User: Two sequences to start from.
Target, arsenate reductase from a Rhodospirillales bacterium: MIKIYGLKNCDTCRKAMKWLENEKIDYLFHDFRKNELSGDTIINWIEKVSSEQLLNRRGTTWRNLSENEKGLVVSDRIVDLLIKYPSLIKRPVFIFEKNILVGFKEDTQNILKNFRRIV
Binder, a nanobody, as the first parent sequence: EVQLVESGGGLVQPGGSLRLSCAASGRFDNYYAMGWYRQAPGKGRELVAGIDKSGEYKGYADSVKGRFTISRDNAKNTLYLQMNSLRPEDTAVYYCAFFPIRYRGGLYTIKGYWGQGTLVTVSS

Folding the sequences together gives this model.
């Protein structure tokens, strides 16, 4: 079972879910805002993929942060920031077994197809 | 456990420069960021500069951006802060911080480890 975290109103997340359905890959969607995203989960993601890979610095939310707020991403307060502004998390985030993938790219698609073939 | 030892503080004239060093020892492989913080008399501790584990992202407080540079030597496990164009308001105790990720009791947490601090005084 593949878990997808993201925002329901995000075009990339909708595209990813439609792609999974067309590929007949079972998944469970978790919305960052509707499902409580715990600090433990965020720290686990940072540990596995790094904060550099997880952070979305290209959106309006990032641009509107003060420099002090941006600095929180290299402090022990990163979790508080990401809970307050979930759109700072790149999406979708795919979780299956011990693997975490961020974003919906061609490499991601190939990895997800290969996981289905093994299971 | 990580141990942090700061050095390089001192007395300097306005417009001068200092380079702070933070030597880190112990288990250093499970963290996501390091940083420099400062605390002026009668004020809270504030972020000065931070750097992620890869070295790709560096964050700076508005008050120091363009004047201070954070860097890291991974081979020596040493964090640096180059402070240029120093001002009297930069006077503070500067602390090195390390942010390990811990897994205990089924939960991931982040807890900061701090050095003892090094005093920087900017005065004519």
């Amino acid at each position: 079972m593949i878990k997808i975290y993201g925002l329901k109103n995000c075009d990339t997340c909708r595209k990813a879910m439609k792609w999974l359905e067309n590929e007949k890959i079972d998944y469970l969607f978790h919305d960052f805002r509707k499902n409580e995203l715990s600090g433990d989960t965020i720290i686990n993601w940072i540990e596995k993929v790094s904060s550099e890979q997880l952070l979305n610095r290209r959106g309006t939310t990032w641009r509107n942060l003060s420099e002090n707020e941006k600095g929180l991403v290299v402090s022990d307060r990163i979790v508080d920031l990401l809970i307050k502004y979930p759109s700072l998390i790149k999406r979708p985030v795919f979780i299956f077994e011990k693997n975490i993938l961020v974003g919906f790219k061609e490499d991601t698609q190939n990895i997800l197809k290969n996981f289905r073939r093994i299971v | 456990e990580v141990q942090l030892v700061e050095s390089g503080g001192g007395l300097v004239q306005p417009g001068g420069s200092l380079r702070l060093s933070c030597a880190a020892s112990g288990r250093f492989d499970n963290y996501y960021a390091m940083g420099w913080y400062r605390q002026a008399p009668g004020k809270g501790r504030e972020l000065v500069a931070g750097i992620d584990k890869s070295g790709e992202y560096k964050g700076y407080a508005d008050s120091v951006k363009g004047r201070f540079t954070i860097s890291r030597d991974n081979a020596k496990n040493t964090l640096y802060l180059q402070m240029n164009s120093l001002r009297p308001e930069d006077t503070a105790v500067y602390y090195c911080a390390f942010f390990p990720i811990r897994y205990r009791g089924g939960l991931y947490t982040i807890k900061g480890y701090w050095g003892q601090g090094t005093l920087v005084t900017v005065s004519s």
Where does the nanobody sit?

Reply: In the model it covers a mostly helical face of the target. Ile43, Ile46, Val73, Val74 and Ile78 offer greasy surface, and Asp40, Glu47, Glu52, Glu67 and Asp76 put acids around it. The nanobody's Tyr32 and Ala33 (CDR1), Tyr57 (CDR2) and Phe99, Ile101, Tyr108 and Ile110 (CDR3) supply much of the packing, while framework Lys65 forms a salt bridge with target Glu67. Structures and outcomes here are all computed, not measured: likely, but unverified. Residues are numbered by simple count along each chain, not by an antibody scheme.

User: What does the CDR2 double mutant D52G, G55E do?

Reply: It is predicted to be damaging. Binder Asp52 lies near target Glu52, a like-charge pair, and Gly55 has no steady contact. The mutant's pose is too uncertain to show new contacts. One possible reason is that an acid is removed but another added, so the loop gets no less negative near Glu52.

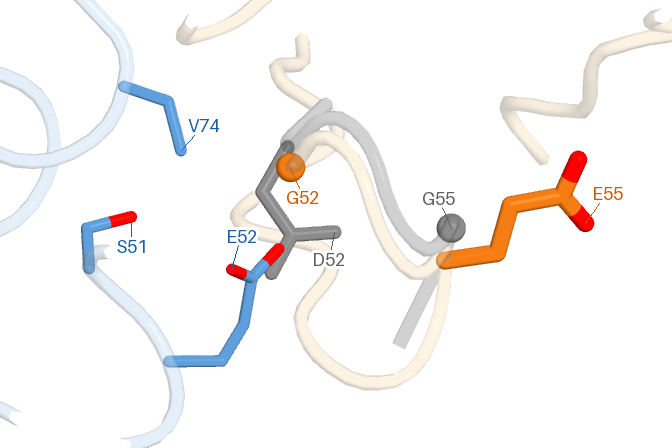
Close-up of D52G, G55E, with the old side chains gray, the new ones orange and target Ser51, Glu52 and Val74 blue. Dashes in these pictures mark polar contacts in a single prediction; a bond that most other predictions lack is treated as absent in the text.

User: And A33P in CDR1 with Y108P in CDR3?

Reply: Predicted binding is reduced, so the parent sequence stays as it was. In it, Ala33 packs against target Val74, while Tyr108 lies over Asp40, Ile43 and Asn44 and hydrogen-bonds to Asp40 through its backbone. No reliable pose shows what replaces this. Proline lacks tyrosine's broad aromatic ring, which may cost packing at 108, but the two edits can't be separated.

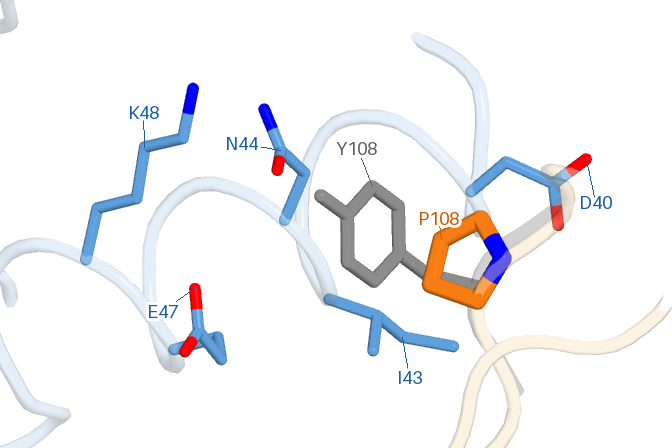
Close-up of Y108P near target Asp40, Ile43, Asn44, Glu47 and Lys48.

User: How does Y57W, Y108V compare with the parent sequence?

Reply: Predicted affinity falls sharply. Tyr57, in CDR2, packs on target Arg57, Trp62, Val73 and Val74; Tyr108 has the CDR3 contacts just described. The mutant's own contacts can't be read with confidence. Valine is much smaller than tyrosine and has no ring, so lost packing at 108 may contribute. Whether tryptophan at 57 helps or hurts remains open.

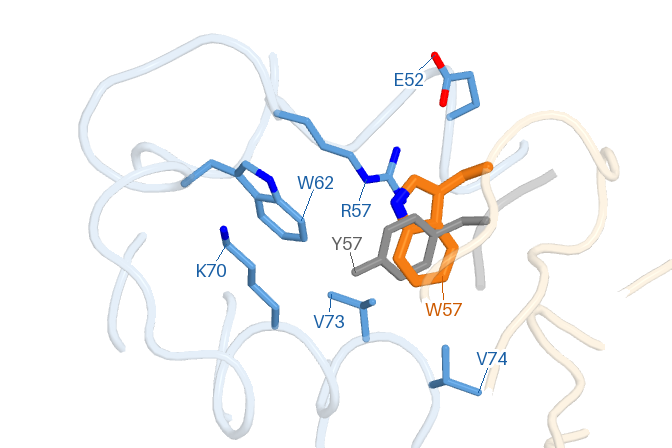
Close-up of Y57W near target Glu52, Arg57, Trp62, Lys70, Val73 and Val74.

User: What about G50S in CDR2 together with I110V in CDR3?

Reply: This mutant is predicted to be strongly damaging. Gly50 just grazes target Val74, and Ile110 packs on Ile43 and Asp76. The modelled pose is again unreliable. I110V only trims a greasy side chain, whereas G50S adds one where there was none, so crowding at 50 is a plausible cause, though not an isolated one.

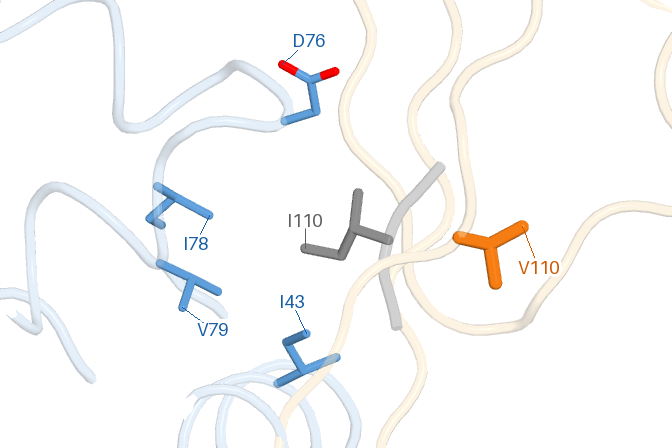
Close-up of I110V, laid onto the earlier design's pose, near target Ile43, Asp76, Ile78 and Val79.

User: Next, Y32F in CDR1 with G112T in CDR3.

Reply: The pair is predicted to be advantageous, and both edits enter the parent sequence. Tyr32 packed on target Ile46, Ser75 and Ile78, and its side chain hydrogen-bonded to the Ser75 backbone. Phe32 gives up that bond and keeps Ile46 and Ile78. Gly112 made only slight contact with Asp76; Thr112 hydrogen-bonds to it. Away from the edits, binder Asp62 loses its like-charge approach to Glu67 and gains a backbone hydrogen bond to Asn68. The new polar contact at 112 may help, but the edits' shares are unknown.

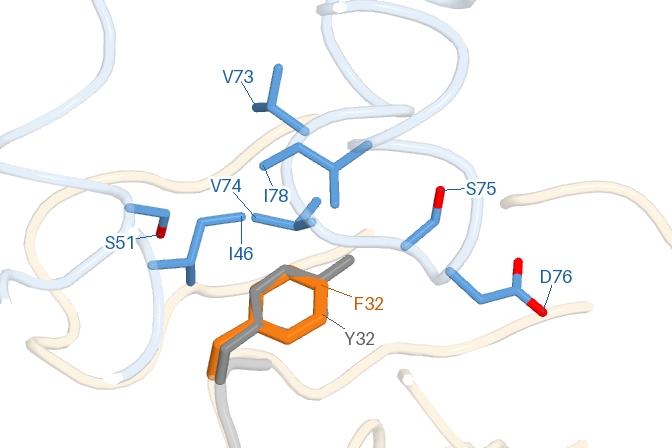
Close-up of Y32F near target Ile46, Ser51, Val73, Val74, Ser75, Asp76 and Ile78.

User: What does G50D do on its own?

Reply: Predicted binding is greatly reduced. Glycine at 50 touches Val74 only lightly, and the mutant has no dependable pose. Aspartate adds both bulk and charge beside a greasy valine, which probably suits this spot poorly. Here the effect belongs to position 50 alone.

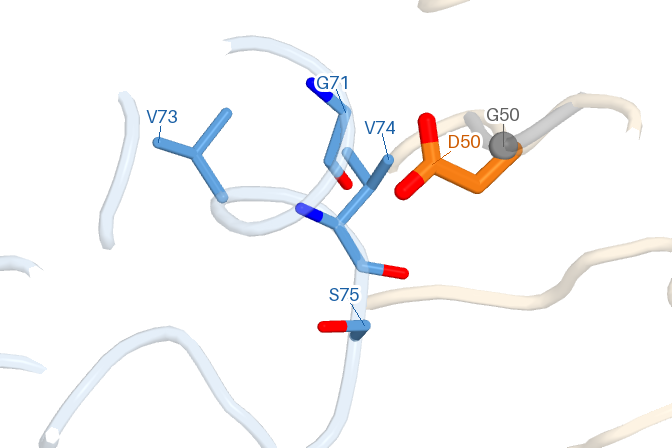
Close-up of G50D, laid onto the earlier design's pose, near target Gly71, Val73, Val74 and Ser75.

User: And T112Y?

Reply: This single edit is predicted to be severely damaging. Thr112 hydrogen-bonds to target Asp76; what Tyr112 does instead can't be read from the model. Tyrosine also carries a hydroxyl, so its much greater size is the likelier problem.

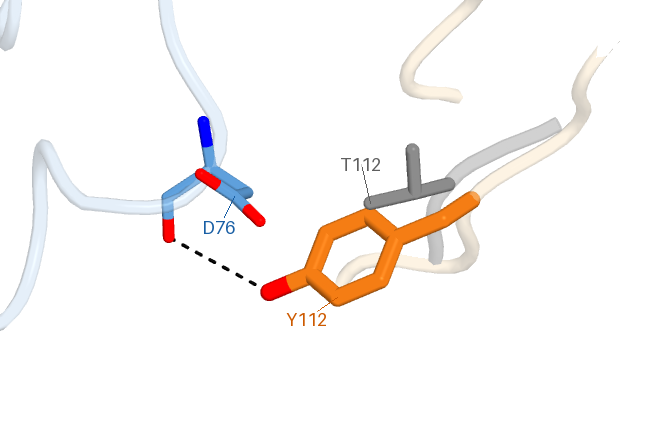
Close-up of T112Y near target Asp76.

User: How does A33R, F99M fare?

Reply: Predicted affinity drops a long way. Ala33 packs on Val74, and Phe99, in CDR3, packs on Ser75 and Asp76. Their replacements have no trustworthy placement. A long, charged arginine seems a poor match for Val74, but methionine's part can't be told apart from it.

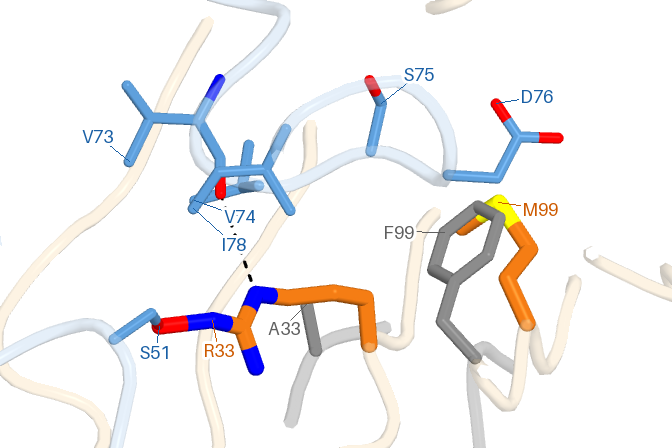
Close-up of A33R, F99M near target Ser51, Val73, Val74, Ser75, Asp76 and Ile78.

User: What happens with F32I?

Reply: It is predicted to be advantageous, and Ile32 joins the parent sequence. Phe32 packed on target Ile46 and Ile78; Ile32 keeps only Ile46. The contacts therefore don't explain the gain, although the new side chain is still greasy, like the surface it meets.

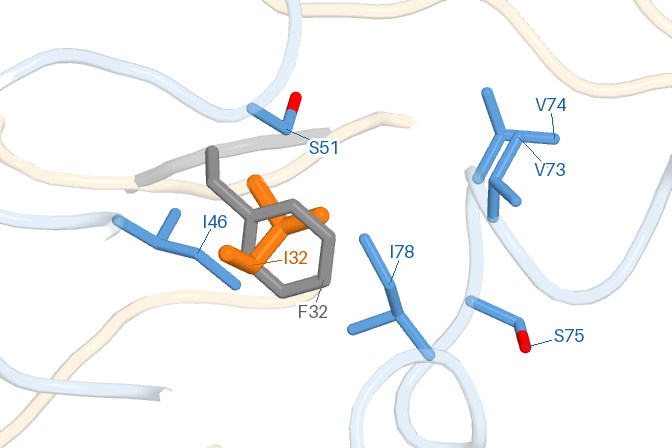
Close-up of F32I near target Ile46, Ser51, Val73, Val74, Ser75 and Ile78.

User: And I32Y combined with F99H?

Reply: The mutant is predicted to bind less well than the parent sequence. Tyr32 adds packing on Ile78 and a side-chain hydrogen bond to the Ser75 backbone. Binder Asp62 and Tyr108 also gain polar contacts, with Glu67 and Asn44. Against that, His99 loses Phe99's packing on Val74, keeping Ser75 and Asp76, and Thr112 loses its bond to Asp76. Histidine is more polar than phenylalanine, which may suit Val74 less, but neither edit is isolated.

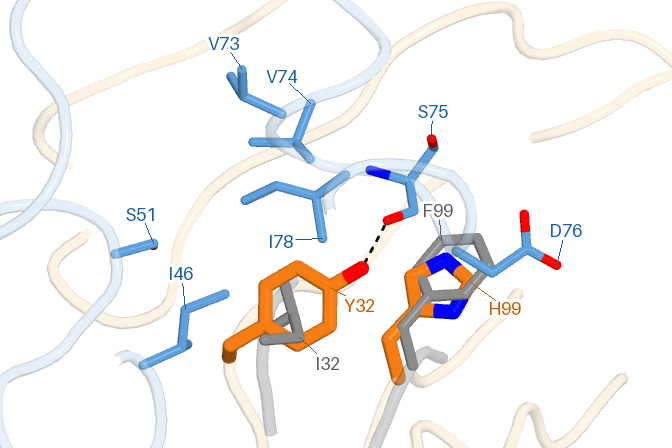
Close-up of I32Y, F99H near target Ile46, Ser51, Val73, Val74, Ser75, Asp76 and Ile78.

User: What about L107M, T112L, both in CDR3?

Reply: Predicted binding is far weaker. Met107 still packs on target Asp40, as Leu107 did, but Leu112 only brushes Asp76, where Thr112 hydrogen-bonds. Leucine's side chain can't form such a bond, a likely part of the loss. New contacts from binder Asn30 to the Glu47 backbone and from Ser54 to Glu52 don't make up for it.

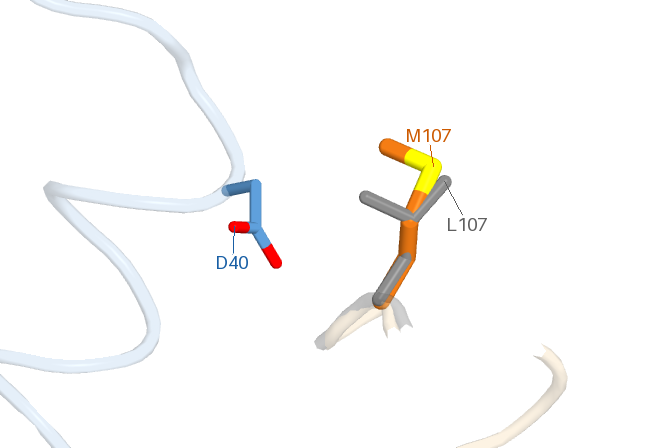
Close-up of L107M near target Asp40.

User: Now F28T in CDR1 with E56S in CDR2.

Reply: Predicted affinity rises, and the parent sequence takes on both edits. Position 28 has no steady target contact before or after. Binder Glu56 lay close to target Glu52, two like charges; Ser56 packs on Glu52 instead. Relief of that repulsion is a reasonable explanation, though F28T could also contribute.

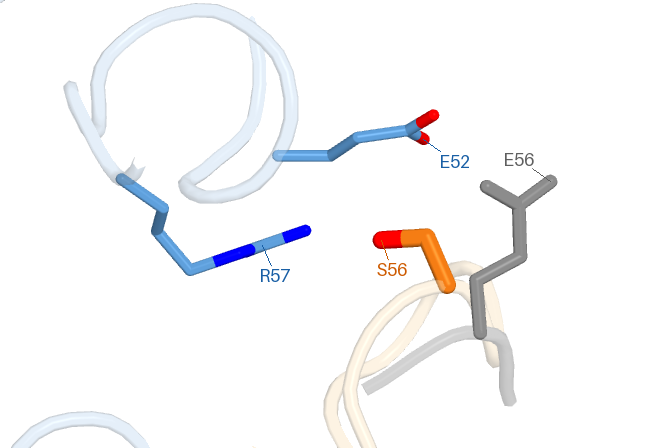
Close-up of E56S near target Glu52 and Arg57.

User: Does I51A, in CDR2, change anything?

Reply: Predicted binding is essentially unchanged, and the edit isn't carried forward. Both Ile51 and Ala51 make only marginal contact with Val74, so the lost bulk probably matters little to the interface.

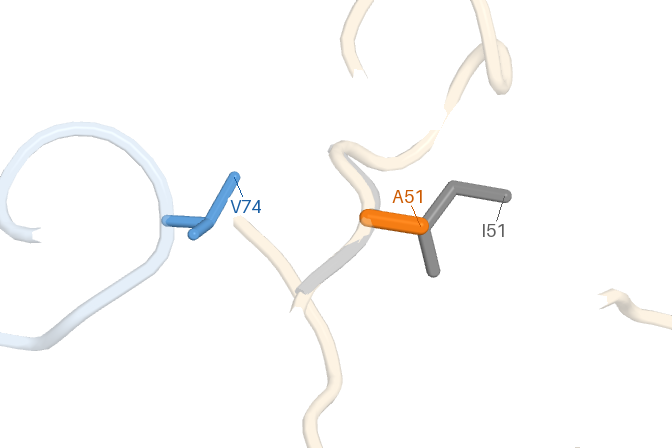
Close-up of I51A near target Val74.

User: And I51L?

Reply: It is predicted to be tolerated, with no clear gain, so Ile51 stays. Leucine meets Val74 as lightly as isoleucine does, which fits a position with little influence on binding in the model.

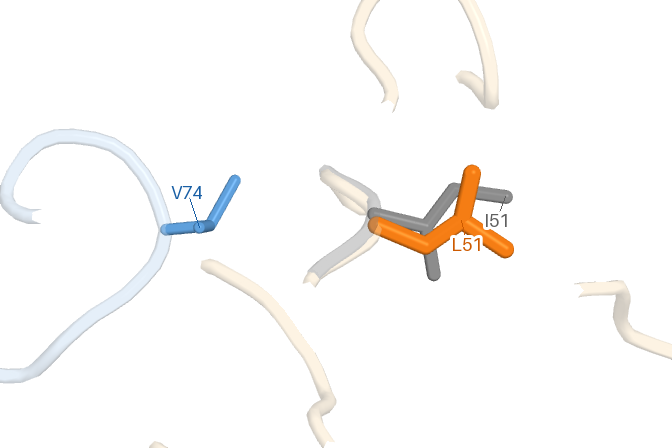
Close-up of I51L near target Val74.

User: What does D52E, S54T do?

Reply: The prediction is neutral, and the parent sequence is kept. Binder Asp52 has only glancing contacts; Glu52 in its place hydrogen-bonds to target Ser51 and forms a salt bridge with target Arg57. Thr54 keeps Ser54's hydrogen bond to target Glu52 and adds packing there. Why these extra contacts bring no predicted gain isn't clear from the model.

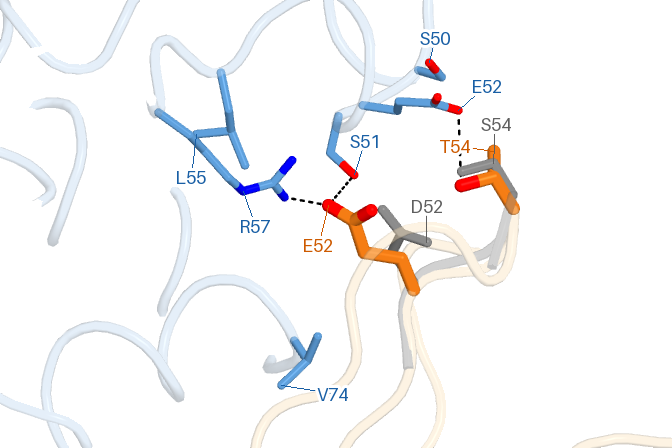
Close-up of D52E, S54T near target Ser50, Ser51, Glu52, Leu55, Arg57 and Val74.

User: And I32F with D52L?

Reply: This mutant is predicted to be damaging, and neither edit is kept. Phe32 packs on Ile46, Ser75 and Ile78, where Ile32 has Ile46 alone. Leu52 packs on target Glu52 and Val74, and binder Ile101 gains Ile46. The contacts increase, so they don't explain the loss.

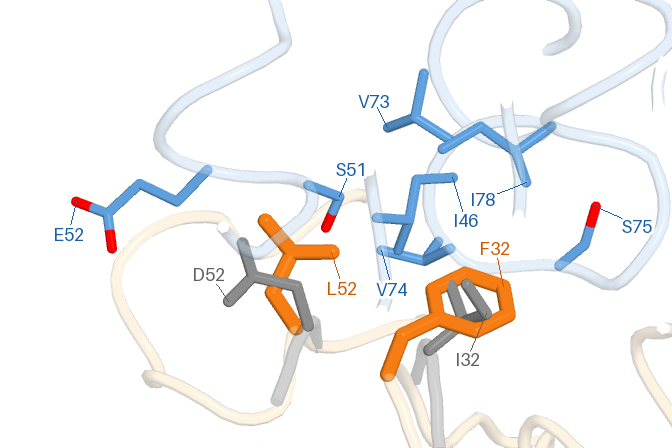
Close-up of I32F, D52L near target Ile46, Ser51, Glu52, Val73, Val74, Ser75 and Ile78.

User: Which sequence comes out best overall?

Reply: The parent sequence carrying F28T, Y32I, E56S and G112T, whose predicted affinity is far above the starting design's.
Best design: EVQLVESGGGLVQPGGSLRLSCAASGRTDNYIAMGWYRQAPGKGRELVAGIDKSGSYKGYADSVKGRFTISRDNAKNTLYLQMNSLRPEDTAVYYCAFFPIRYRGGLYTIKTYWGQGTLVTVSS

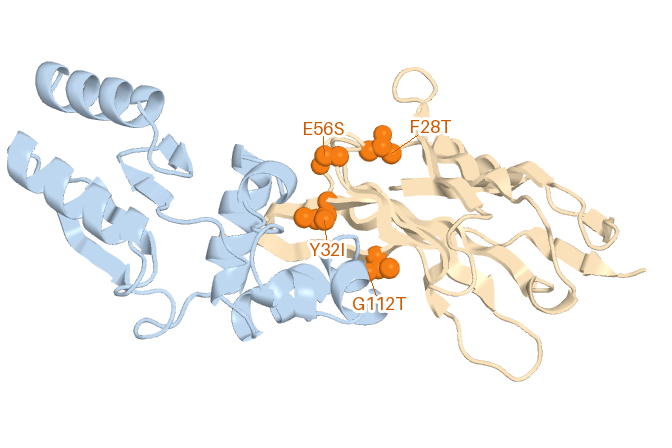
The whole complex, target pale blue and binder pale orange, with the side chains that differ from the start as orange spheres.

User: So what does this target want from a binder?

Reply: The predictions favor greasy side chains over its greasy patch. At 32, isoleucine does better than phenylalanine when tested alone; returning to tyrosine or phenylalanine came with losses, but alongside other edits. Phe99, Ile101 and Ile110 pack in CDR3, and Tyr57 and Tyr108 add aromatic surface. Replacements at 57, 99, 108 and 110 were tried only in pairs, so the case for keeping those residues is suggestive.

Near Val74, the predictions favor glycine at 50 and a small residue such as alanine at 33, though the evidence at 33 is from pairs. Position 51 accepts alanine, leucine or isoleucine.

Around the acids, small hydroxyl side chains look best: Thr112 for Asp76, Ser54 and Ser56 for Glu52. Lys65 offers Glu67 an opposite charge. What to avoid is bulk at 112, any side chain at 50, and probably an acid at 56. More contacts alone are no guide: several mutants gained them without any predicted improvement.